Redesigning a minibinder for an archaeal Tfx family DNA-binding protein

The target, a Tfx family DNA-binding protein or possibly one domain of it: MIFEHEEGAEKMDDSERSDTEAEGSSYSFLTKRQLAVLQMRHQGLSQQDVADRLGTTRSNISILEKRAHKNIARAQRTVQQWMMIRAPISLFVKEGTDVFDIPRMIFAAADEMGIKLHVTSMDILVQLRRNEPRLFHKRVLGRDVRIYMKENGETMVEVAE

The starting binder, 83 residues long: MKKKSEEEREERREELKRIIEKFRIVLKDLKDFFGITDPTGFLKLLDKMEKNIDENEDLSAIEFEEKLFKKMAKVLDKIMKEE

Modelled complex:
Amino acid sequence: MIFEHEEGAEKMDDSERSDTEAEGSSYSFLTKRQLAVLQMRHQGLSQQDVADRLGTTRSNISILEKRAHKNIARAQRTVQQWMMIRAPISLFVKEGTDVFDIPRMIFAAADEMGIKLHVTSMDILVQLRRNEPRLFHKRVLGRDVRIYMKENGETMVEVAE
Amino acid sequence: MKKKSEEEREERREELKRIIEKFRIVLKDLKDFFGITDPTGFLKLLDKMEKNIDENEDLSAIEFEEKLFKKMAKVLDKIMKEE
């Protein structure tokens, strides 16, 4: 991991292990306290059990857990967006497009970029189904989408609003 | 040598058969995905392609998969029109 530089340690909050601790913010979107909550919940402890261990209320644990999951989701989305920006192959596909035509469209876009793909039409279709299973209404695309593909054939889909 | 050519043809046949088997496996998944209750047309297509495998020896693996994909799309198109 590339270590991010922090501002001076003297400005750290006096609240001990709160989710506002600068060190936690510098290394990830999860604070050390949020990490502890997630770990104990994953081990099977109830929110009340976690609260008892951390010397706080169940209500506070509930808030921390919700914030932790929100931060995880935002981080996952951020990484996905960056990967989509870097994807050398992208195309817009309109609602109503025959799903079986999409691989041909992707291969055409790849040809325009001078990229040789080593995946097949069926591989692409399976990945599209896996990535966005609710996207398809029978054989046709149920919504406008942008499709992104990396040179290794990895496919990503973004539903257009 | 003719001997090497025949070995290459056998490897080719086995490669094409593996591609057909891949499609049989995916067909079960696609059937559920598209809500198709009777896969008979797909299975007949795949059986025919396997029976006549030598007719496609000159195709690369990718070319054969794309040919098979197009044929399956046509079969699916007929099924969807009947529903």
């Amino acid at each position: 991991m590339i270590f991010e530089h922090e501002e001076g340690a003297e400005k750290m909050d006096d609240s001990e292990r709160s989710d506002t601790e600068a060190e936690g913010s510098s290394y990830s979107f999860l604070t050390k306290r949020q990490l502890a909550v997630l770990q104990m919940r994953h081990q099977g402890l109830s929110q009340q059990d976690v609260a008892d261990r951390l010397g706080t209320t169940r209500s506070n644990i509930s808030i921390l857990e919700k914030r932790a999951h929100k931060n995880i989701a935002r981080a996952q989305r951020t990484v996905q967006q960056w990967m989509m920006i870097r994807a050398p192959i992208s195309l817009f596909v309109k609602e109503g497009t025959d799903v079986f035509d999409i691989p041909r469209m992707i291969f055409a876009a790849a040809d325009e970029m001078g990229i040789k793909l080593h995946v097949t039409s069926m591989d692409i279709l399976v990945q599209l189904r896996r990535n966005e299973p609710r996207l398809f209404h029978k054989r046709v695309l149920g919504r406008d989408v942008r499709i992104y593909m990396k040179e290794n054939g990895e496919t990503m889909v973004e539903v257009a609003e | 040598m003719k001997k090497k050519s025949e070995e290459e043809r056998e490897e080719r046949r086995e490669e094409l058969k593996r591609i057909i088997e891949k499609f049989r496996i995916v067909l079960k998944d696609l059937k559920d995905f598209f809500g198709i209750t009777d896969p008979t047309g797909f299975l007949k297509l795949l059986d025919k392609m396997e029976k006549n495998i030598d007719e496609n020896e000159d195709l690369s693996a990718i070319e054969f998969e794309e040919k098979l994909f197009k044929k399956m799309a046509k079969v699916l198109d007929k099924i969807m029109k009947e529903e």

The binder meets the target with helices 1 and 3. Binder Phe69 rests on target Phe100, Pro103, Ser121, Met122 and Leu125, and binder Phe23, Val26 and Leu30 also gather around Met122. Nearby, binder Lys22, Asp29 and Asp77 form salt bridges with target Asp123, Arg129 and Arg139, respectively. Throughout, residues numbered 99 or higher belong to the target, and lower numbers to the binder.

Every structure and binding outcome here comes from prediction, not measurement. Each design is compared with the parent sequence, meaning the best one so far.

1. Problem: What happens when E65D shortens an acidic side chain on helix 3? Solution: Predicted binding is greatly reduced, and the parent sequence stays. Glu65 packs against target Thr120 and hydrogen bonds to it, whereas the mutant cannot be placed reliably on the target. Aspartate keeps the charge but is one carbon shorter, so reach may matter in this starting arrangement.

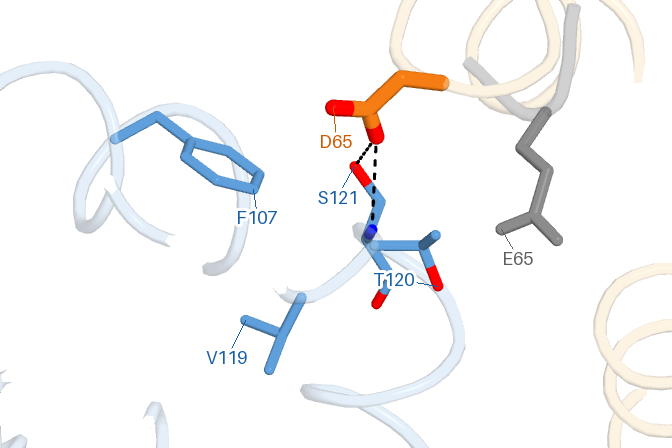
E65D near target Phe107, Val119, Thr120 and Ser121, with the old side chain gray, the new one orange and target residues blue. These views use one predicted model apiece and draw its polar contacts as dashes; the text counts only contacts that most of the models share.

2. Problem: How does K22W, on helix 1, fare? Solution: It scores far below the parent sequence and is dropped. Lys22 forms a salt bridge with target Asp123, which bulky, neutral tryptophan cannot do. Losing that charge pair is a plausible cause, though the mutant yields no trustworthy complex to inspect.

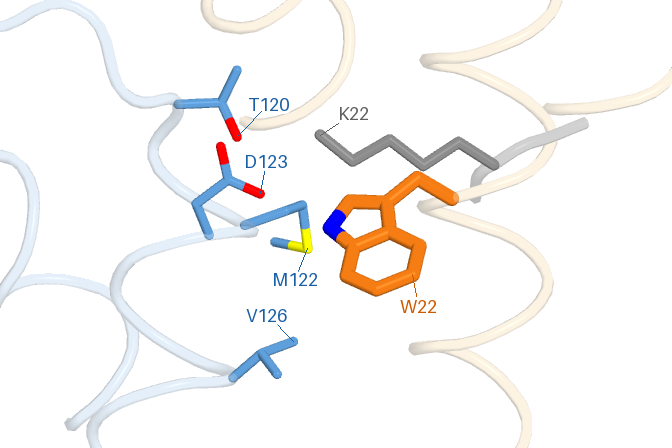
K22W beside target Thr120, Met122, Asp123 and Val126.

3. Problem: What comes of F23I + E65R + D77S, spread over both helices? Solution: The modelled interface deteriorates severely, so none is kept. The mutations remove a ring from target Met122, reverse the charge beside Thr120 and take away the acidic partner of Arg139. With no dependable binding arrangement, their effects cannot be separated.

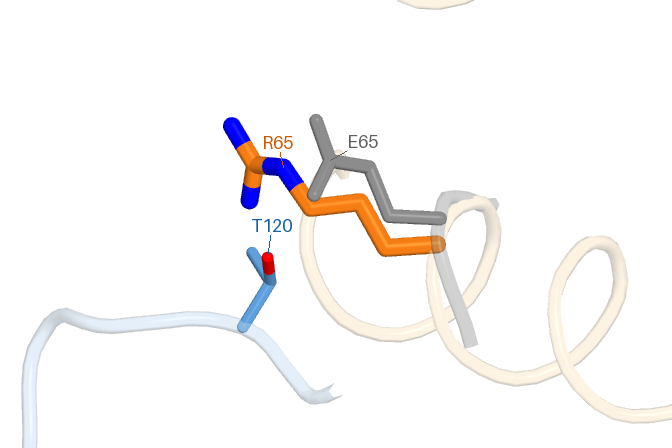
E65R near target Thr120, with the variant laid onto the earlier design's pose.

4. Problem: How does D29H + F34L + F69V compare? Solution: Predicted binding is much weaker, and the parent sequence stands. Asp29 pairs with target Arg129, Phe34 lies against Phe100, Lys138 and Arg139, and Phe69 covers the hydrophobic center. Giving up an acid and two rings together may be too much, but the variant's placement is too uncertain to say.

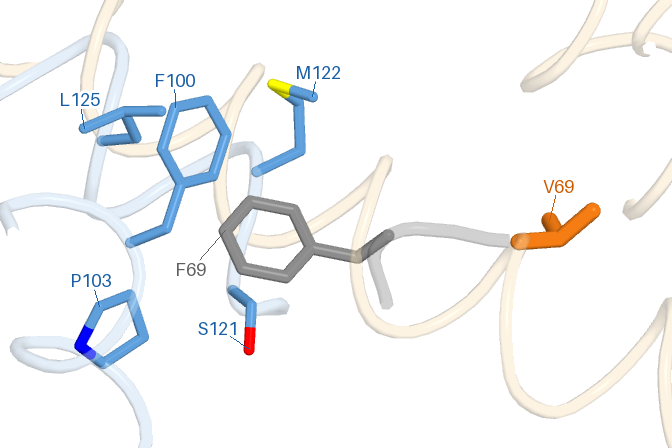
F69V by target Phe100, Pro103, Ser121, Met122 and Leu125, with the variant laid onto the earlier design's pose.

5. Problem: What does L30F do on helix 1? Solution: Predicted binding is improved, and this becomes the parent sequence. Leu30 touches target Met122, while Phe30 packs against Arg129. Binder Phe33 also gains Val99, although Asp29 loses its salt bridge to Arg129. The larger, flat side chain probably fills the space between the proteins more fully.

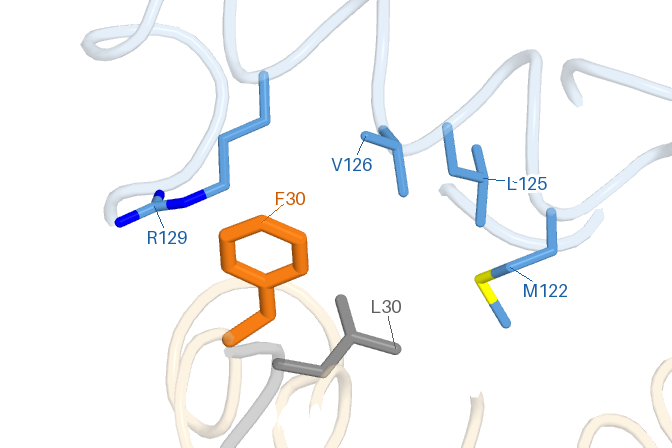
L30F among target Met122, Leu125, Val126 and Arg129.

6. Problem: What follows from adding F23Y + D29E + I62R? Solution: This design scores above the parent sequence and replaces it. Tyr23 keeps target Met122 and adds Thr120. Where Asp29 only grazed Arg129, the longer Glu29 packs on Val126 and pairs with Arg130. Ile62 hardly met the target, but Arg62 lies against Phe107 and pairs with Asp111. The binder shifts, bringing Phe30 onto Phe100 and breaking the bridge from Lys22 to Asp123. The new charge pairs may explain the gain, though no mutation is tested alone.

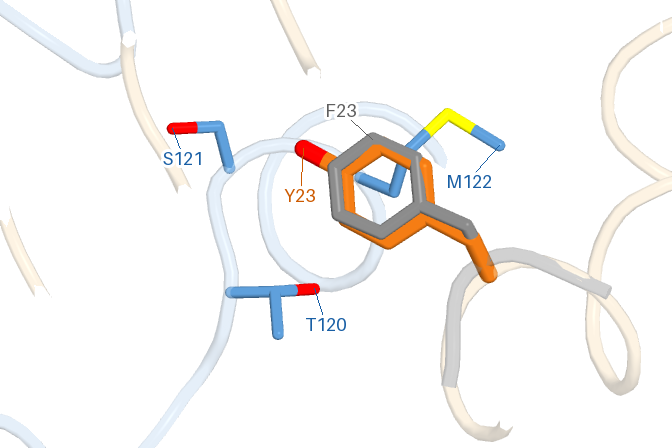
F23Y near target Thr120, Ser121 and Met122, with the old binder laid onto the new pose.

7. Problem: What is the effect of Y23F + F33V + F69L? Solution: The result is far inferior by the score and is discarded. Phe23 lets go of target Thr120. Val33 trades Val126 for Phe136 and adds a backbone hydrogen bond to Arg129. Leu69 still meets Phe100, Pro103 and Ser121 but no longer reaches Met122 or Leu125. Thinner central packing may contribute, although all three side chains shrink together.

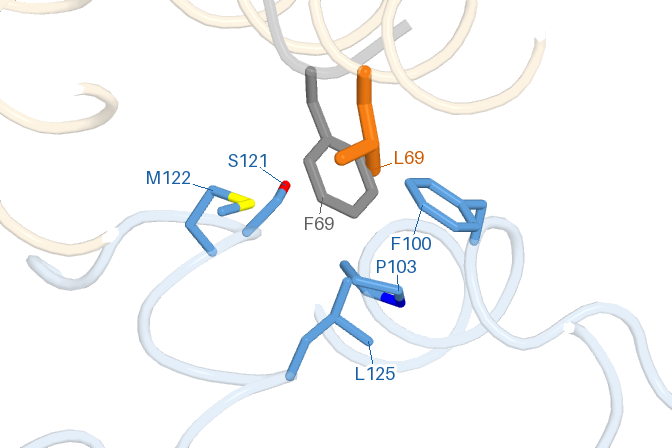
F69L facing target Phe100, Pro103, Ser121, Met122 and Leu125.

8. Problem: How does the parent sequence respond to K22R + F33I + E65D? Solution: The modelled interface improves, and all three mutations are carried forward. Arg22 keeps target Thr120 and restores the salt bridge to Asp123. Ile33 stays on Arg129 while exchanging Val126 for Leu125 and Phe136, and binder Ile19 reaches Thr120. Asp65 hydrogen bonds to the backbone and side chain of Ser121, just as Glu65 does in the shifted binder. E65D was costly in design 1, so its effect evidently depends on its surroundings.

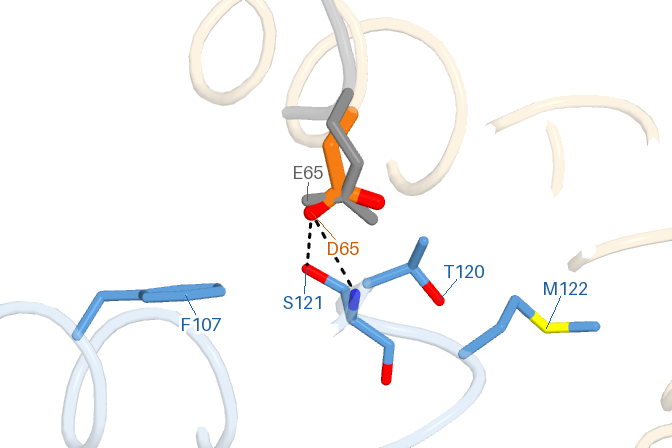
E65D beside target Phe107, Thr120, Ser121 and Met122.

9. Problem: Where does I33K + D65E + K70E lead? Solution: Predicted binding is sharply reduced, and design 8 remains the parent sequence. Lys33 abandons target Leu125, Arg129 and Phe136, and binder Phe30 and Phe34 both leave Phe100. Glu65 keeps the contacts of Asp65, while Glu70 loses only a faint touch on Arg104. Lysine is the likeliest culprit, since it brings positive charge to a partly hydrophobic patch beside an arginine.

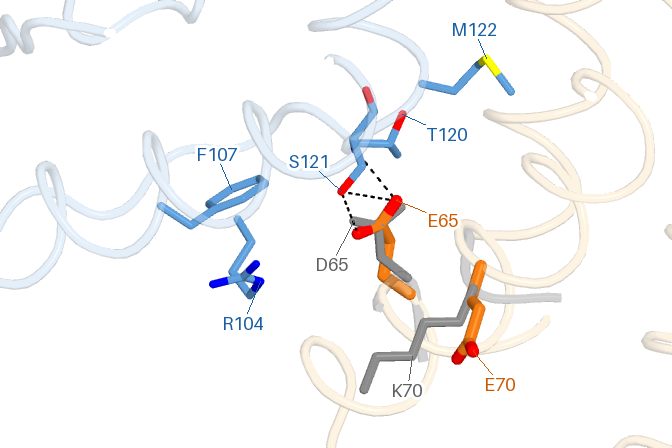
D65E and K70E near target Arg104, Phe107, Thr120, Ser121 and Met122.

10. Problem: What does R22K + I33Q + F69W produce? Solution: Predicted binding is essentially unchanged, so the parent sequence is retained. Lys22 gives up target Asp123 but hydrogen bonds to the His118 backbone. Gln33 leaves Leu125 and Phe136 and forms hydrogen bonds at Val126 and Arg129. Trp69 loses Pro103 but bonds to the Phe100 backbone, as its ring NH allows. The new polar contacts may offset the losses.

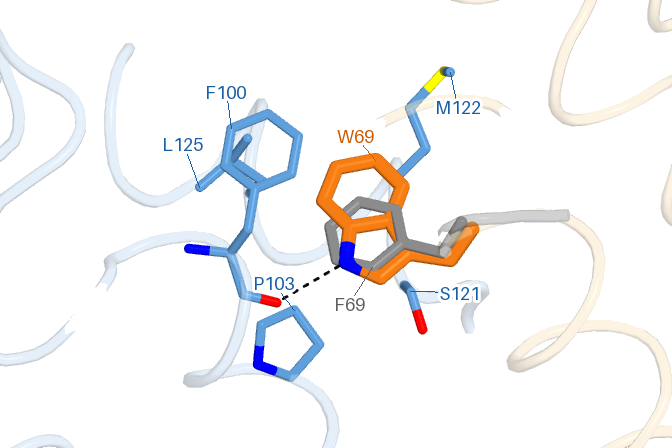
F69W against target Phe100, Pro103, Ser121, Met122 and Leu125.

11. Problem: How does I33F + F34Y + F69V rank? Solution: It scores about level with the parent sequence and is not adopted. Phe33 retains only target Arg129, Tyr34 moves from the Phe100 patch to His137, and Val69 holds just Phe100 and Ser121. These sparser contacts do not explain the tie, which shows that a ring at 69 is not always required.

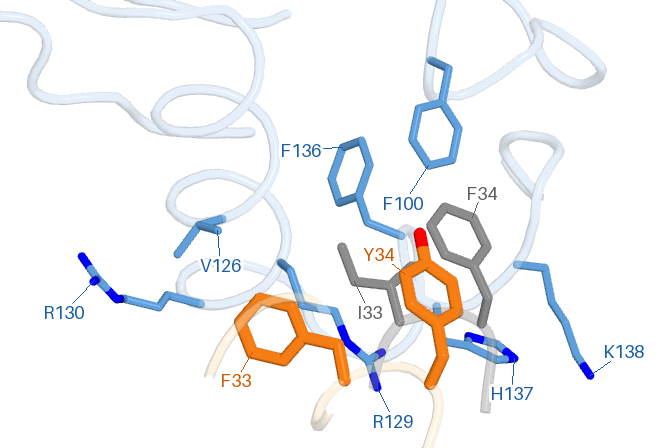
F34Y and I33F near target Phe100, Val126, Arg129, Arg130, Phe136, His137 and Lys138.

12. Problem: What changes with F30M + R62H + F69Y? Solution: Predicted binding is weaker, and the mutations are set aside. Met30 keeps target Met122 but loses Phe100 and Leu125. His62, shorter and mostly neutral, touches Phe107 without a salt bridge to Asp111. Tyr69 preserves the packing of Phe69 and adds a hydrogen bond to the Phe100 backbone, so suspicion falls more on positions 30 and 62.

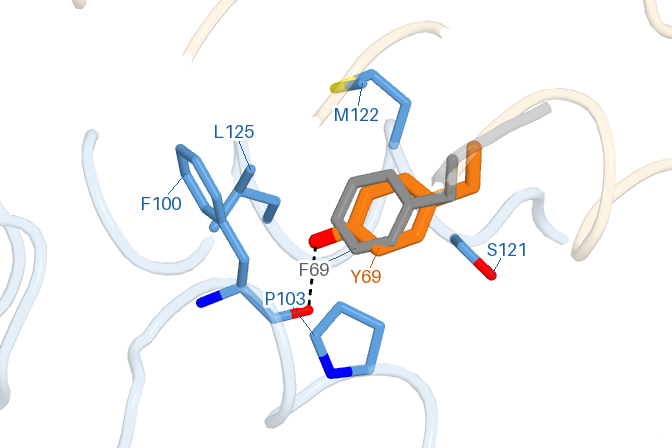
F69Y among target Phe100, Pro103, Ser121, Met122 and Leu125.

13. Problem: What results from F30M + D32G + F34L? Solution: The modelled interface deteriorates, leaving the parent sequence in place. The binder shifts: Met30 moves to target Val126 and Arg130, Leu34 moves to Leu125 and Val126, and neither reaches Phe100. Glu29 loses its bridge to Arg130. Gly32 forfeits only a marginal contact with Arg129, but glycine can loosen a helix. The two lost rings may have helped hold helix 1 in position.

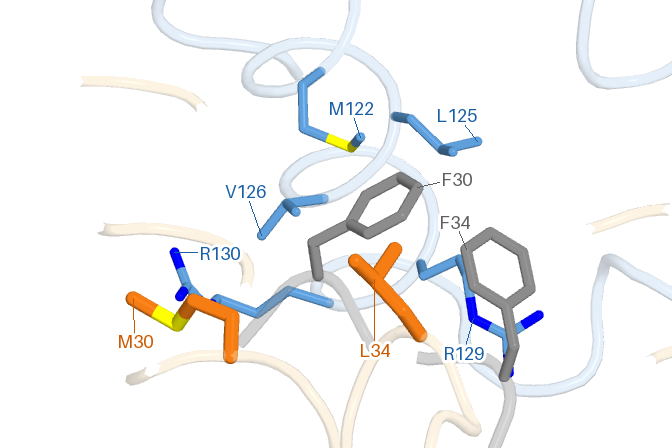
F34L and F30M near target Met122, Leu125, Val126, Arg129 and Arg130, with the old binder laid onto the new pose.

14. Problem: What does F34W do by itself? Solution: Predicted binding stays about the same, and Phe34 is kept. Trp34 holds target Phe100 but releases Val99, Lys138 and Arg139, while binder Glu66 gains a salt bridge to Arg104. The position seems to accept a larger ring without profiting from it.

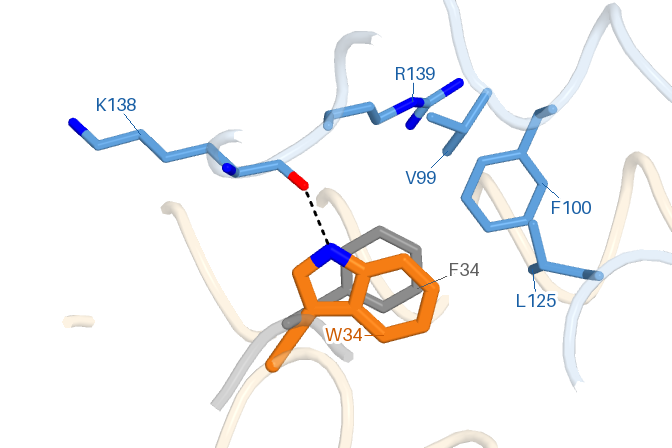
F34W beside target Val99, Phe100, Leu125, Lys138 and Arg139.

15. Problem: How does L27F + D65N + A73I perform? Solution: It is inferior by the score and goes no further. Phe27 packs on target Met122, which Leu27 only brushed. Asn65 keeps the Ser121 hydrogen bonds, and Ile73 meets Phe100 as Ala73 did. However, binder Phe30 and Ile33 both lose Leu125. Added bulk may displace these neighbors, though the lost charge at 65 could also matter.

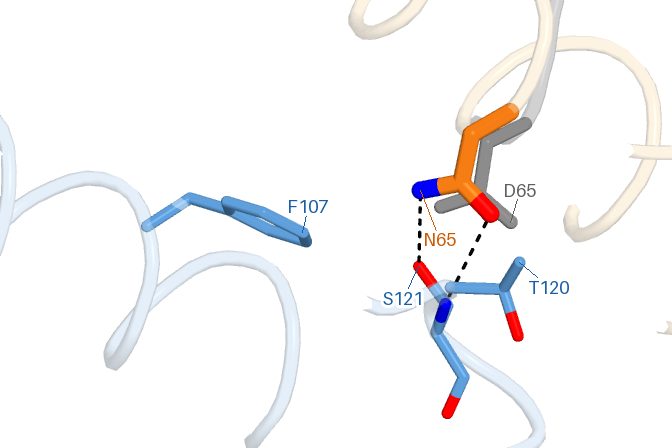
D65N near target Phe107, Thr120 and Ser121.

16. Problem: What is the outcome of D65S + F69W + M72E? Solution: Predicted binding is far weaker, so the parent sequence continues. Little Ser65 scarcely reaches target Thr120 and loses the Ser121 hydrogen bonds. Glu72 puts a charge against hydrophobic Met122, where Met72 sat. Trp69 bonds to the Phe100 backbone but stops packing on Phe100 and Pro103. Since design 10 tolerates Trp69, the other two mutations are likelier causes.

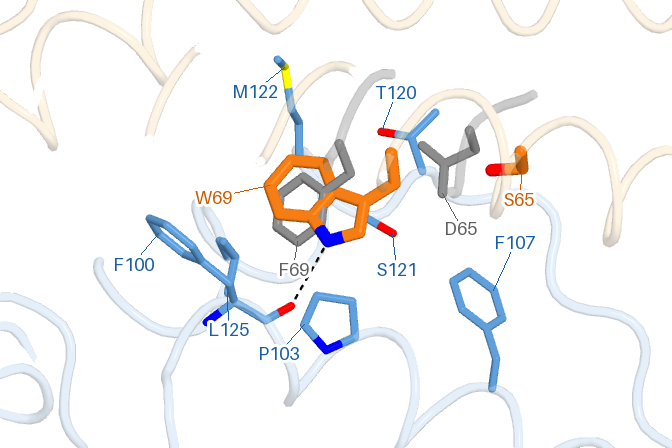
F69W and D65S by target Phe100, Pro103, Phe107, Thr120, Ser121, Met122 and Leu125.

17. Problem: What happens with E29W + F30M + D77P? Solution: This design falls far below the parent sequence in score and is not kept. Trp29 finds no lasting contact, surrendering target Val126 and the Arg130 salt bridge. Met30 retains only Met122. Pro77 touches Arg139 but cannot pair with its charge, and may distort helix 3. Any of these could contribute.

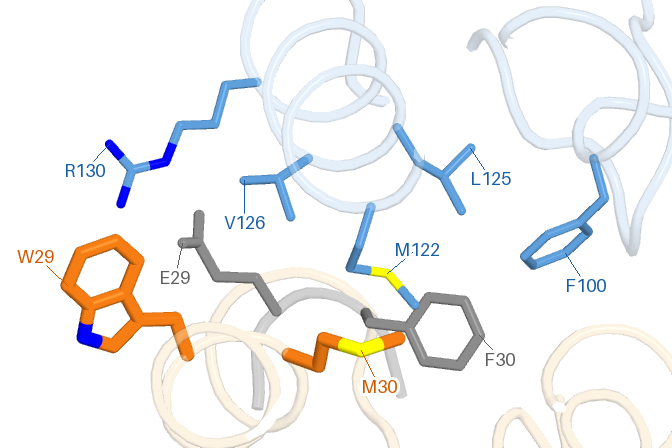
F30M and E29W near target Phe100, Met122, Leu125, Val126 and Arg130.

18. Problem: What does E29P + D32E + E66D bring? Solution: Predicted binding is roughly unchanged, and the parent sequence holds. Pro29 stays on target Val126 without the Arg130 salt bridge, and Glu32 makes no persistent contact. Asp66 forms a bridge to Arg104, which Glu66 barely reached. One charge pair may be compensating for the other.

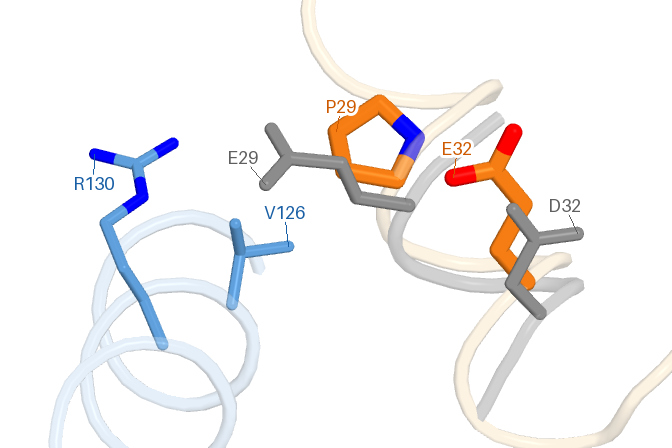
E29P and D32E near target Val126 and Arg130.

The best overall is design 8, which carries K22R + F23Y + D29E + L30F + F33I + I62R + E65D. It scores far above the starting binder, and its interface is predicted with confidence.

Its sequence: MKKKSEEEREERREELKRIIERYRIVLKEFKDIFGITDPTGFLKLLDKMEKNIDENEDLSAREFDEKLFKKMAKVLDKIMKEE

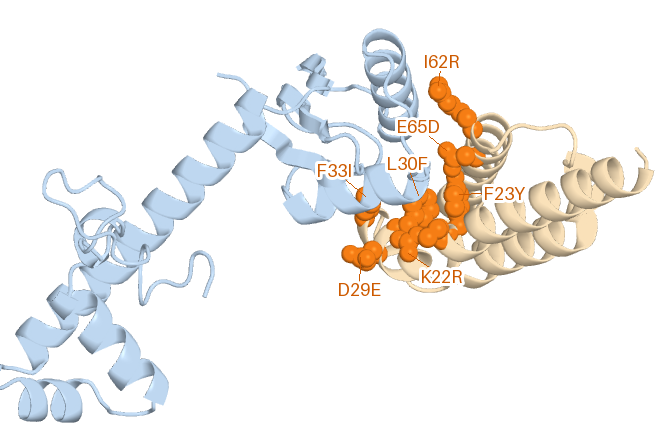
The whole final complex, with the target pale blue, the binder pale orange and the side chains that differ from the start as orange spheres.

What does this target want from a binder? The predictions favor hydrophobic cover over target Phe100, Met122 and Leu125, supplied chiefly by binder Phe30 and Phe69, with support from Tyr23, Val26, Ile33, Phe34, Met72, Ala73 and Leu76. Phenylalanine at 30 has the clearest evidence, because it helps as a single mutation. Position 34 seems to prefer an aromatic ring, while 33 and 69 accept several uncharged side chains, depending on their neighbors.

Around that center, the predictions favor long, complementary charges: binder Arg22 for target Asp123, Arg62 for Asp111 and Glu29 for Arg130, along with the original Asp77 for Arg139. Some of these pairs can apparently be traded for other polar contacts. Position 65 does best as an acid that can hydrogen bond at Thr120 or Ser121, with the suitable length depending on how the binder sits.

The predictions argue against tryptophan at 22. With less certainty, since these mutations never appear alone, they also discourage methionine at 30, leucine at 34, lysine at 33, glutamate at 72, serine or arginine at 65, and extra bulk at 27 and 73.